# Reading substitutions at a minibinder interface

The target is the methylated-DNA-[protein]-cysteine S-methyltransferase DNA binding domain-containing protein from Bacteria candidate phyla.

Target sequence: MPKVSKSQSAFAQAVYQLVRAIPKGKVMTYGQVAALLGHPRAAQQVGWVLHWSDFKEVPYQRVVNRFGSLADGYTRGGRQAHKFDLESEGIEVQDDMTIDLDRYLWHPPVKAVPKLARPEDLVLIDFASRPPRSNKIR

Starting binder sequence: SEETLRRFQAAARRGKRRAQRMKRNGATDEEIMNEIISIHLSLDEKYDVSDEALNNAFASMMGVLNE

Here is the predicted structure of the unmutated complex.
Amino acid sequence: MPKVSKSQSAFAQAVYQLVRAIPKGKVMTYGQVAALLGHPRAAQQVGWVLHWSDFKEVPYQRVVNRFGSLADGYTRGGRQAHKFDLESEGIEVQDDMTIDLDRYLWHPPVKAVPKLARPEDLVLIDFASRPPRSNKIR
Amino acid sequence: SEETLRRFQAAARRGKRRAQRMKRNGATDEEIMNEIISIHLSLDEKYDVSDEALNNAFASMMGVLNE
């Protein structure tokens, strides 16, 4: 395992690990990722982590906001590029540039969730049943 | 509480100063951003403050990348 001389935060590593586990044809929301990692108020920070330059091994196209909306800041062509990537995985993108979260949201098994800062009491709760917080995220 | 908010704001200012030191010492924007995110998570865990207070502190720390 090559180590870069600059350490990445444990949070960033956990985000990458969880997002890598999302199956082709499924998605998660930024808030769902943040909540499962023990930081329900960190959806924006998940977005920043996914934006950074080490994306080539991370399927960041599989993360959308709580409305199922595609990312305006998606590199290489914004929402149209995001749409093409999702459609290449068999995900139907609606005319308003959203996807149907009831259909495509992935509920990860406990084993797929990294142990970063997970409170002991959260192990007793089904993370997949906890919705993202209703913060307005663009 | 008002005491909690004061302690939070002091901790956030310390976090911002750490990010500023990293920038002066030649850290990359990616390293500074990752540290700011780590600080944000610590503040969120330690202090029961409003979403507005937490978001304002994060924005203030991210401003270091523009200095």
């Amino acid at each position: 395992m090559p180590k870069v001389s600059k350490s990445q935060s444990a949070f960033a590593q956990a985000v990458y690990q969880l997002v890598r586990a999302i199956p082709k044809g499924k998605v998660m929301t930024y808030g769902q990722v943040a909540a499962l990692l023990g930081h329900p108020r960190a959806a924006q920070q998940v977005g920043w982590v996914l934006h950074w330059s080490d994306f080539k091994e991370v399927p960041y196209q599989r993360v959308v906001n709580r409305f199922g909306s595609l990312a305006d800041g998606y590199t290489r062509g914004g929402r149209q590029a995001h749409k093409f990537d999702l459609e290449s995985e068999g995900i139907e993108v609606q005319d308003d540039m959203t996807i149907d979260l009831d259909r495509y949201l992935w509920h990860p098994p406990v084993k797929a969730v990294p142990k970063l800062a997970r409170p002991e009491d959260l192990v007793l709760i089904d993370f997949a049943s906890r919705p993202p917080r209703s913060n307005k995220i663009r | 509480s008002e005491e909690t908010l004061r302690r939070f704001q002091a901790a956030a200012r310390r976090g911002k100063r750490r990010a500023q030191r990293m920038k002066r010492n030649g850290a990359t924007d990616e390293e500074i951003m990752n540290e700011i995110i780590s600080i944000h998570l610590s503040l969120d865990e330690k202090y029961d403050v409003s979403d507005e207070a937490l978001n304002n502190a994060f924005a203030s720390m991210m401003g270091v990348l523009n200095e």

Every structure and binding effect described here is a computer prediction, not a measurement.

## Round 1

Q: Binder E30 grazes target Q8 and W52, and binder E45, also in helix 2, rests against target H39. How does E30→Q + E45→A compare with the starting baseline?

A: It underperforms in silico and is dropped. No reliable pose emerges, so contacts cannot explain the loss or assign it to either removed charge.

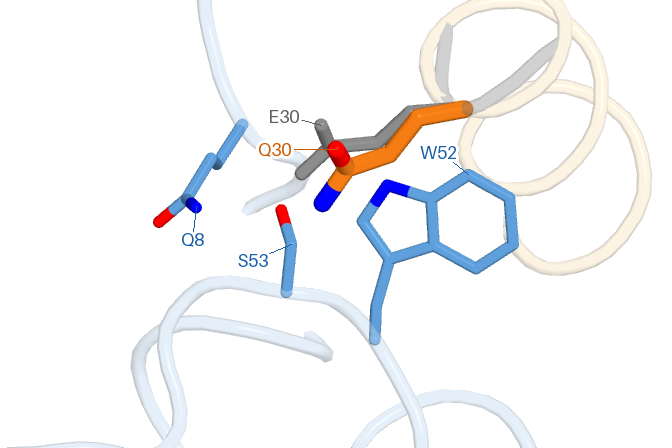
E30→Q overlaid on the earlier pose, with the old side chain gray, the new one orange and target Q8, W52 and S53 blue. These views use one predicted model apiece and draw its polar contacts as dashes; the text counts only contacts that most of the models share.

## Round 2

Q: In binder helix 2, L41 lies against target F11 and H39. What does L41→F do?

A: The variant underperforms by a wide margin in silico, and leucine stays. The binder cannot be placed with confidence. A rigid aromatic ring may be too bulky for a space that suits leucine.

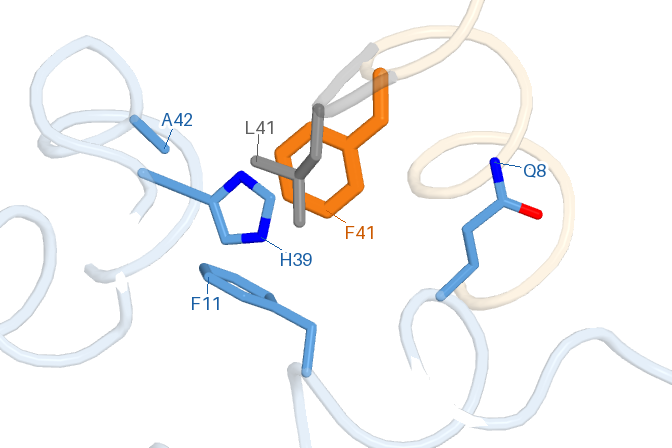
L41→F beside target Q8, F11, H39 and A42.

## Round 3

Q: Binder D44 in helix 2 and D51 in helix 3 both form salt bridges with target R41, and D44 also presses against it. What follows from D44→S + D51→N?

A: In silico, the pair heavily underperforms the baseline and is discarded. There is no dependable pose, but neutral side chains cannot form salt bridges, so lost charge pairing is the likely cause. Each aspartate's share is unknown.

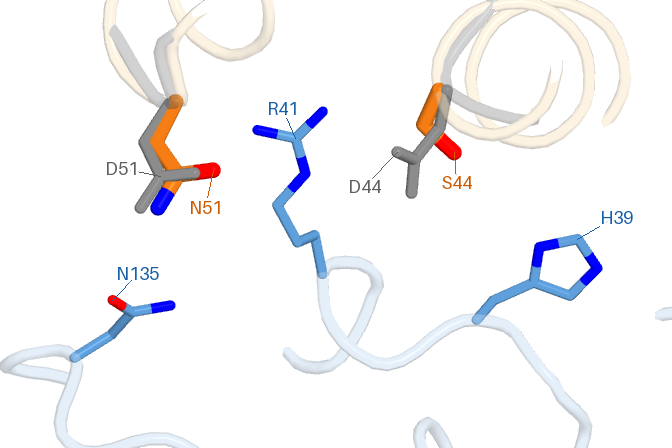
D44→S + D51→N overlaid on the earlier pose, with target H39, R41 and N135.

## Round 4

Q: Along binder helix 2, E30 brushes target Q8 and W52, while S38 has no lasting partner. How does E30→K + S38→E fare?

A: It outperforms in silico and becomes the baseline. In a shifted pose, binder K30 lies on target W52 and forms a salt bridge with D54, while binder E38 touches and hydrogen-bonds to target S9. Reversing the charge near an aspartate plausibly helps, as may the new hydrogen bond, but neither is isolated.

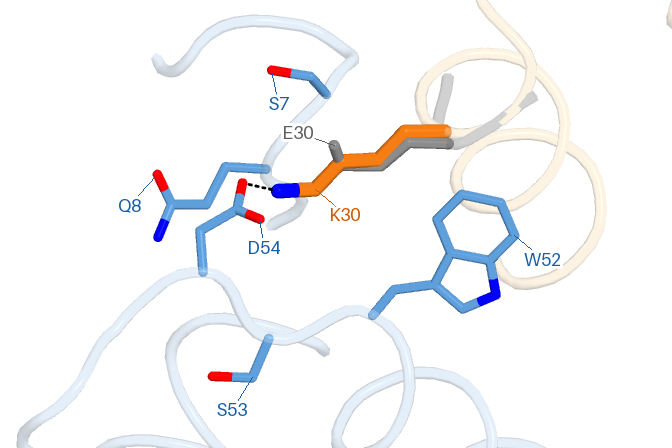
E30→K near target Q8, W52 and D54.

## Round 5

Q: Binder loop residue S50 only skims target R41, and N55 in binder helix 3 makes no consistent contact. What comes of S50→A + N55→D?

A: The variant performs about the same in silico and is not kept. Although the pose moves, A50 still skims target R41 and D55 finds no partner, suggesting that both binder positions are peripheral.

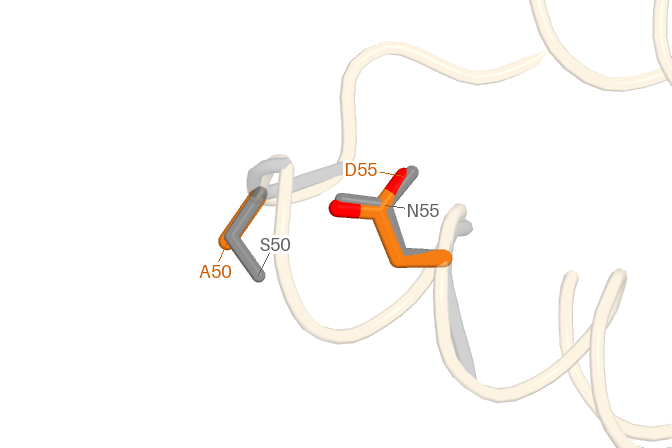
S50→A + N55→D, with the old binder overlaid on the new pose.

## Round 6

Q: In binder helix 2, N34 lightly touches target S7 and Q8, and S42 has no stable contact. What is the effect of N34→F + S42→A?

A: This pair outperforms the baseline in silico, and both substitutions carry forward. The pose adjusts, with binder F34 settling against target Q8, A12 and V49, and binder A42 just reaching target L124. Covering a nonpolar patch with the ring seems the likelier benefit, though alanine may contribute.

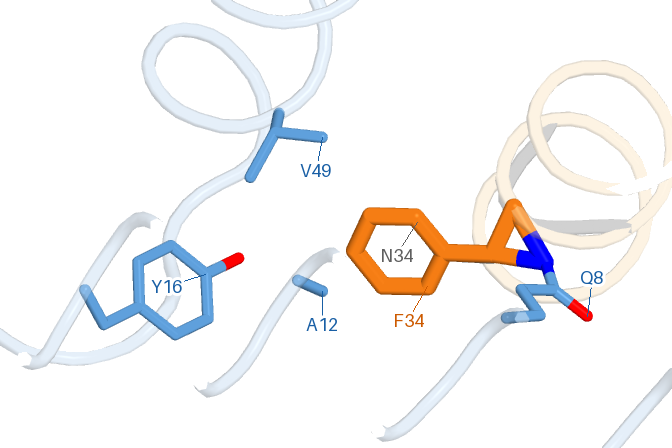
N34→F with target Q8, A12, Y16 and V49, the old binder overlaid on the new pose.

## Round 7

Q: R14 in binder helix 1 hydrogen-bonds to the backbone of target F127, and I37 in helix 2 sits against target F11 and Q45. How does R14→I + I37→H compare?

A: It underperforms severely in silico, so the baseline stands. No trustworthy pose results. Isoleucine cannot supply arginine's side-chain hydrogen bond, and polar histidine may fit poorly beside target F11; either could be responsible.

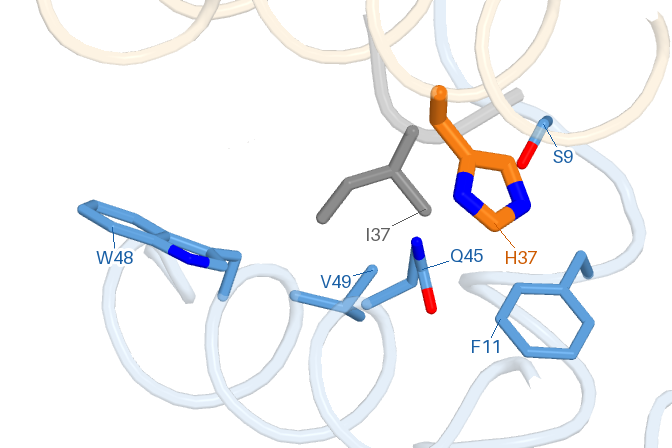
I37→H among target F11, Q45, W48 and V49.

## Round 8

Q: R13 in binder helix 1 has no regular contact with the target. What happens with R13→W?

A: Performance in silico is essentially unchanged, and arginine stays. The pose shifts, but W13 also lacks a partner, so its large ring probably adds nothing to the interface.

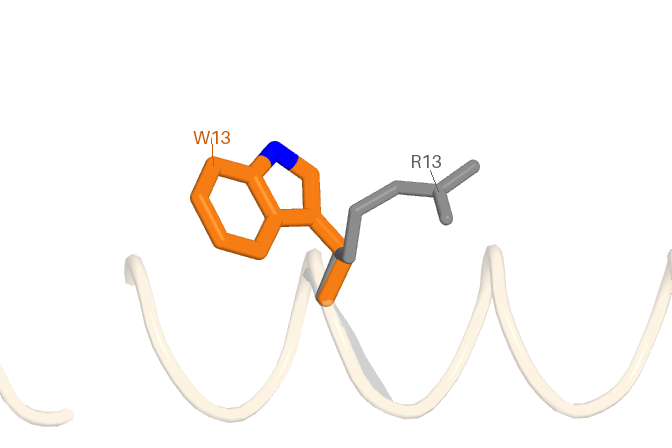
R13→W, with the old binder superimposed on the new pose.

## Round 9

Q: H40 in binder helix 2 leans on target Q45 and hydrogen-bonds to it. What does H40→Y bring?

A: Tyrosine outperforms histidine in silico and joins the baseline. In the altered pose, Y40 hydrogen-bonds to the backbone of target R41 and contacts target R41, A42 and Q45. The gain belongs to this lone substitution, probably because the longer aromatic side chain covers more surface while retaining a polar tip.

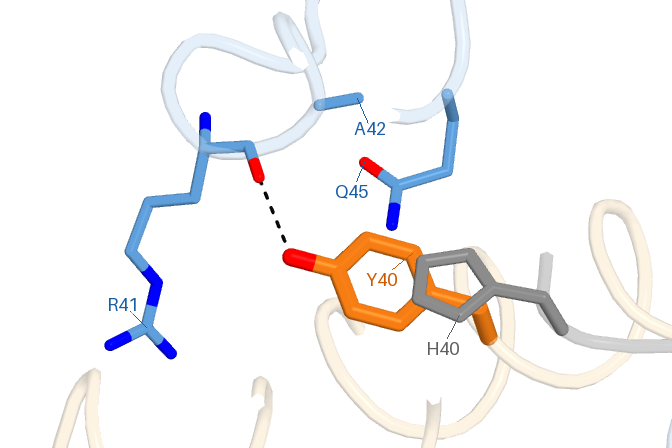
H40→Y beside target R41, A42 and Q45.

## Round 10

Q: E38 in binder helix 2 now touches target S9 and hydrogen-bonds to it and to the backbone of target A10 and F11. How does E38→D fare?

A: It roughly matches the baseline in silico and is not adopted. The pose moves, and the shorter D38 keeps only the hydrogen bond to target S9. The backbone bonds therefore appear dispensable here.

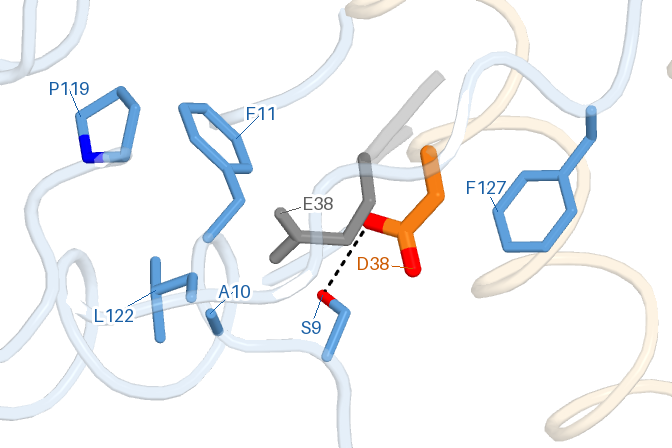
E38→D near target S9, A10 and F11.

## Round 11

Q: R21 in binder helix 1 has no steady partner, while F34 in helix 2 now covers target S9, A12 and V49. What results from R21→W + F34→W?

A: The variant underperforms in silico and is set aside. With the binder repositioned, W21 meets target P2 and P132, and W34 retains target A12 and V49 but loses S9. Tryptophan may be oversized at position 34, although W21 could also be at fault.

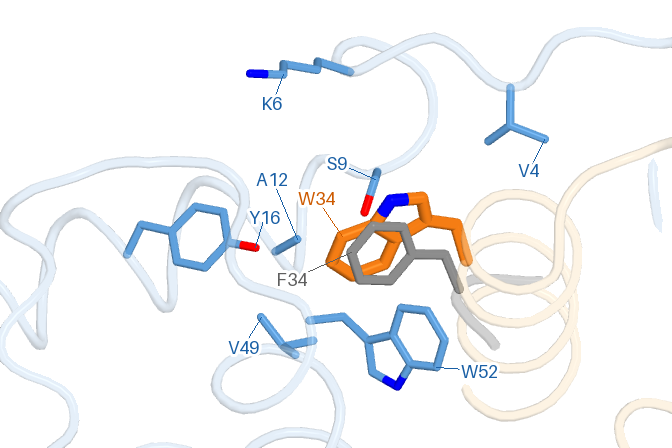
F34→W with target S9, A12, V49 and W52.

## Round 12

Q: E45 in binder helix 2 now sits near the like charge of target E120, and L54 in helix 3 rests on target R41. What does E45→H + L54→V do?

A: The two designs are about level in silico, so the baseline holds. In a shifted pose, H45 grazes target P119 and D121, and V54 still reaches target R41. The charge repulsion may be minor, or relieving it may be offset by the smaller valine.

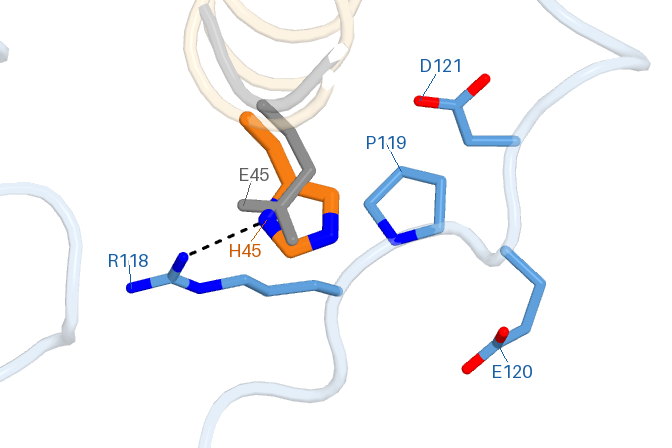
E45→H near target R118, P119, E120 and D121.

## Round 13

Q: Neither R17 nor R24 in binder helix 1 consistently touches the target. How does R17→S + R24→L compare?

A: It makes little difference in silico, and both arginines remain. Despite a change in pose, neither new residue engages the target, which suggests that these charges matter little to predicted binding.

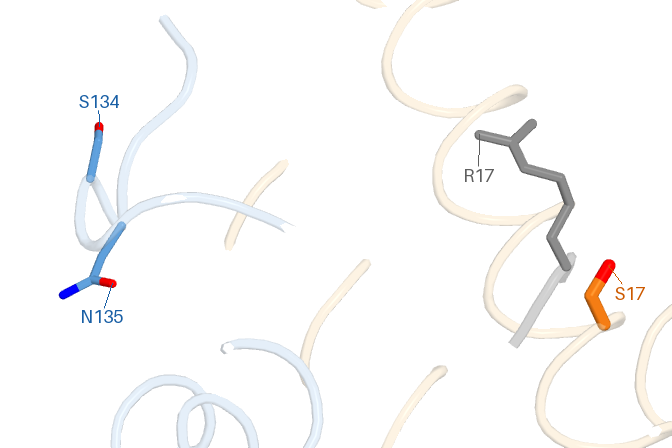
R17→S with target S134 and N135.

## Round 14

Q: In the baseline, A42 of binder helix 2 has no persistent target contact. What follows from A42→Y?

A: The variant is on a par with the baseline in silico and is not retained. Binder Y42 does lie against target F127 and A128, but the contacts do not explain why this brings no gain.

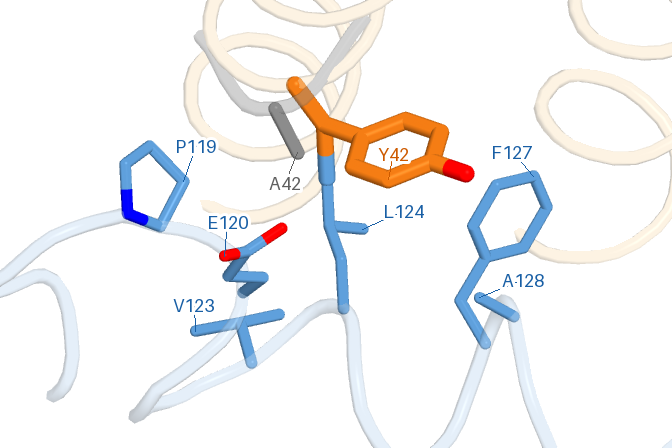
A42→Y beside target L124, F127 and A128.

## Round 15

Q: M33 in binder helix 2 contacts target W48 and W52, and F58 in helix 3 lies across target Q44, Q45 and W48. What is the effect of M33→T + F58→W?

A: In silico it comes out about even, leaving the baseline in place. Both new residues keep the same partners, and the shifted pose brings binder F34 against target W52. Position 58 seems to tolerate a larger ring, though opposing effects could be cancelling.

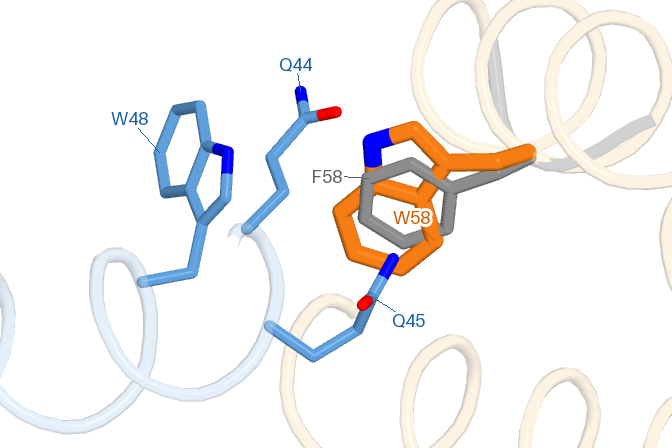
F58→W with target Q44, Q45 and W48, the old binder overlaid on the new pose.

## Round 16

Q: R18 in binder helix 1 rests on target F127, and binder F58 spans target Q44, Q45 and W48. How does R18→H + F58→H fare?

A: It underperforms the baseline in silico and is dropped. As the pose moves, H18 switches to target L124, while H58 touches and hydrogen-bonds to target Q45 but leaves Q44 and W48. The new bond may not repay the lost packing, though either substitution could carry the cost.

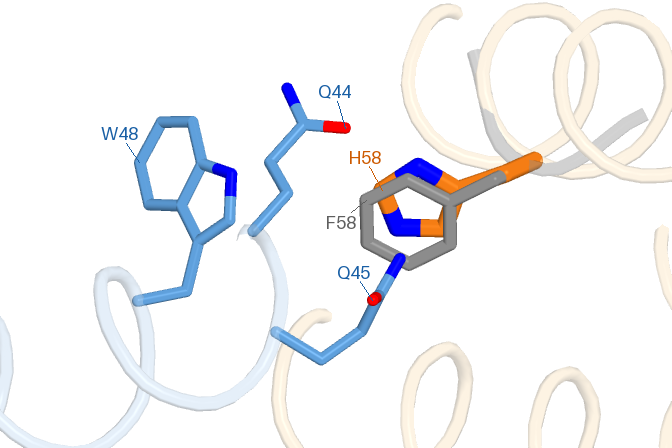
F58→H beside target Q44, Q45 and W48.

## Round 17

Q: Binder F34 sits on target S9, A12 and V49, and binder F58 on target Q44, Q45 and W48. What happens with F34→I + F58→T?

A: The pair underperforms sharply in silico, and both phenylalanines stay. I34 only brushes target S9, and T58 keeps just target W48. Binder E38 loses its bonds to the target backbone, and binder D44 its packing against target R41. Target R130 gains a salt bridge with binder E35 but also meets the like-charged binder R18. Losing both rings probably leaves the interface poorly filled, although their separate roles are unresolved.

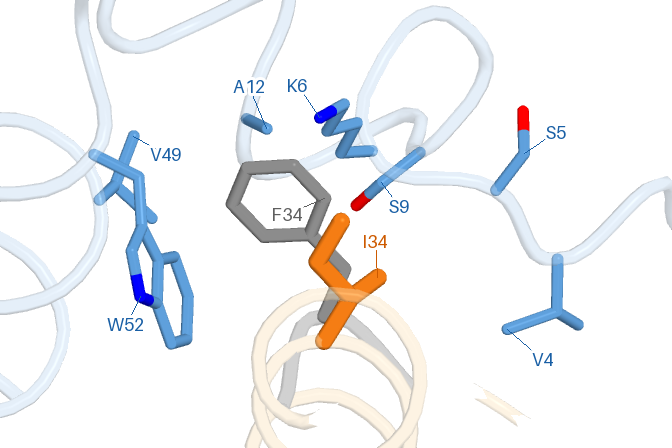
F34→I among target S9, A12, V49 and W52.

## Round 18

Q: R24 in binder helix 1 lacks a regular partner, while binder loop residue V49 hydrogen-bonds through its backbone to target R41. What comes of R24→Q + V49→E?

A: The result in silico is much the same, and neither substitution is kept. The pose shifts and binder D44 stops packing against target R41, but E49 preserves the hydrogen bond. A bond made by the backbone plausibly depends little on the side chain.

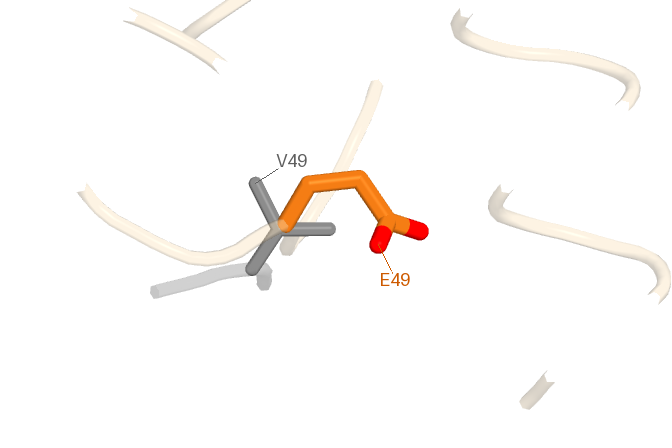
V49→E in the binder, with no target residue near enough to be drawn.

## Round 19

Q: Binder Y40 contacts target R41, A42 and Q45 and hydrogen-bonds to the R41 backbone, while binder E45 lies near target E120. How does Y40→H + E45→A compare?

A: It underperforms in silico, so the baseline is unchanged. In a shifted pose, H40 hydrogen-bonds to target Q45 and the R41 backbone but packs only against Q45. Binder A45 has no stable contact, and E38 loses its bonds to the target backbone. Together with round 9, this suggests that tyrosine's broader packing matters, though a cost from E45→A remains possible.

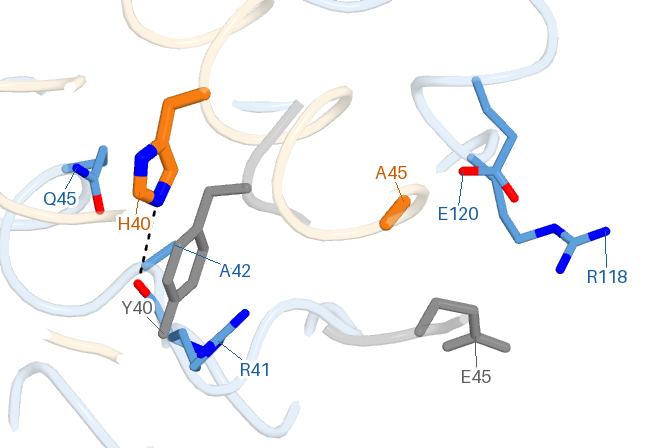
Y40→H + E45→A with target R41, A42, Q45, R118 and E120.

## What this target wants from a binder

The best design is the baseline set in round 9. It carries E30→K + N34→F + S38→E + H40→Y + S42→A, far outperforms the start in silico and has a confidently predicted interface.

Final binder sequence: SEETLRRFQAAARRGKRRAQRMKRNGATDKEIMFEIIEIYLALDEKYDVSDEALNNAFASMMGVLNE

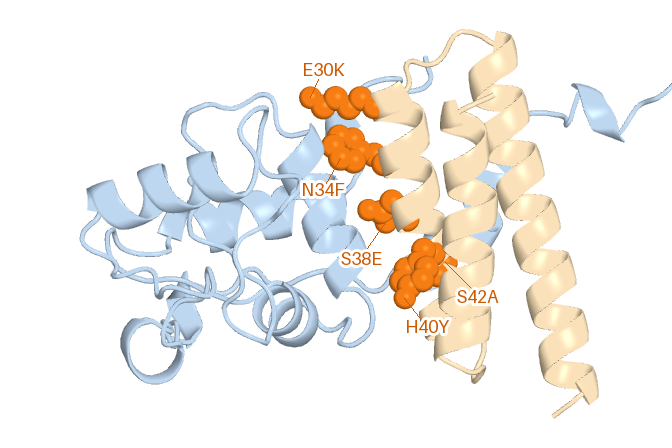
The final complex, with the target pale blue, the binder pale orange and side chains that differ from the start as orange spheres.

The predictions favor an interface carried by binder helices 2 and 3. Around target R41, they favor acidic side chains at binder positions 44 and 51, a nonpolar one at 54, and tyrosine at 40, the only gain traced to a single substitution. Near target F11, they favor aliphatic I37 and L41, with either acid at 38 to hydrogen-bond to target S9.

Evidence from paired substitutions supports phenylalanine at binder position 34 against target A12 and V49, a large aromatic ring at 58 across target Q44, Q45 and W48, and lysine at 30 beside target W52 and D54. Binder M33 and M62 add nonpolar cover over target W48.

In the binder, the predictions argue against phenylalanine at 41, neutralizing D44 and D51 together, or removing both rings at 34 and 58. Histidine at 37 or 58 and tryptophan at 34 are also suspect, though none is tested alone. Substitutions that stay clear of the target leave predicted binding about the same, and extra contact, as with tyrosine at 42, does not guarantee a gain.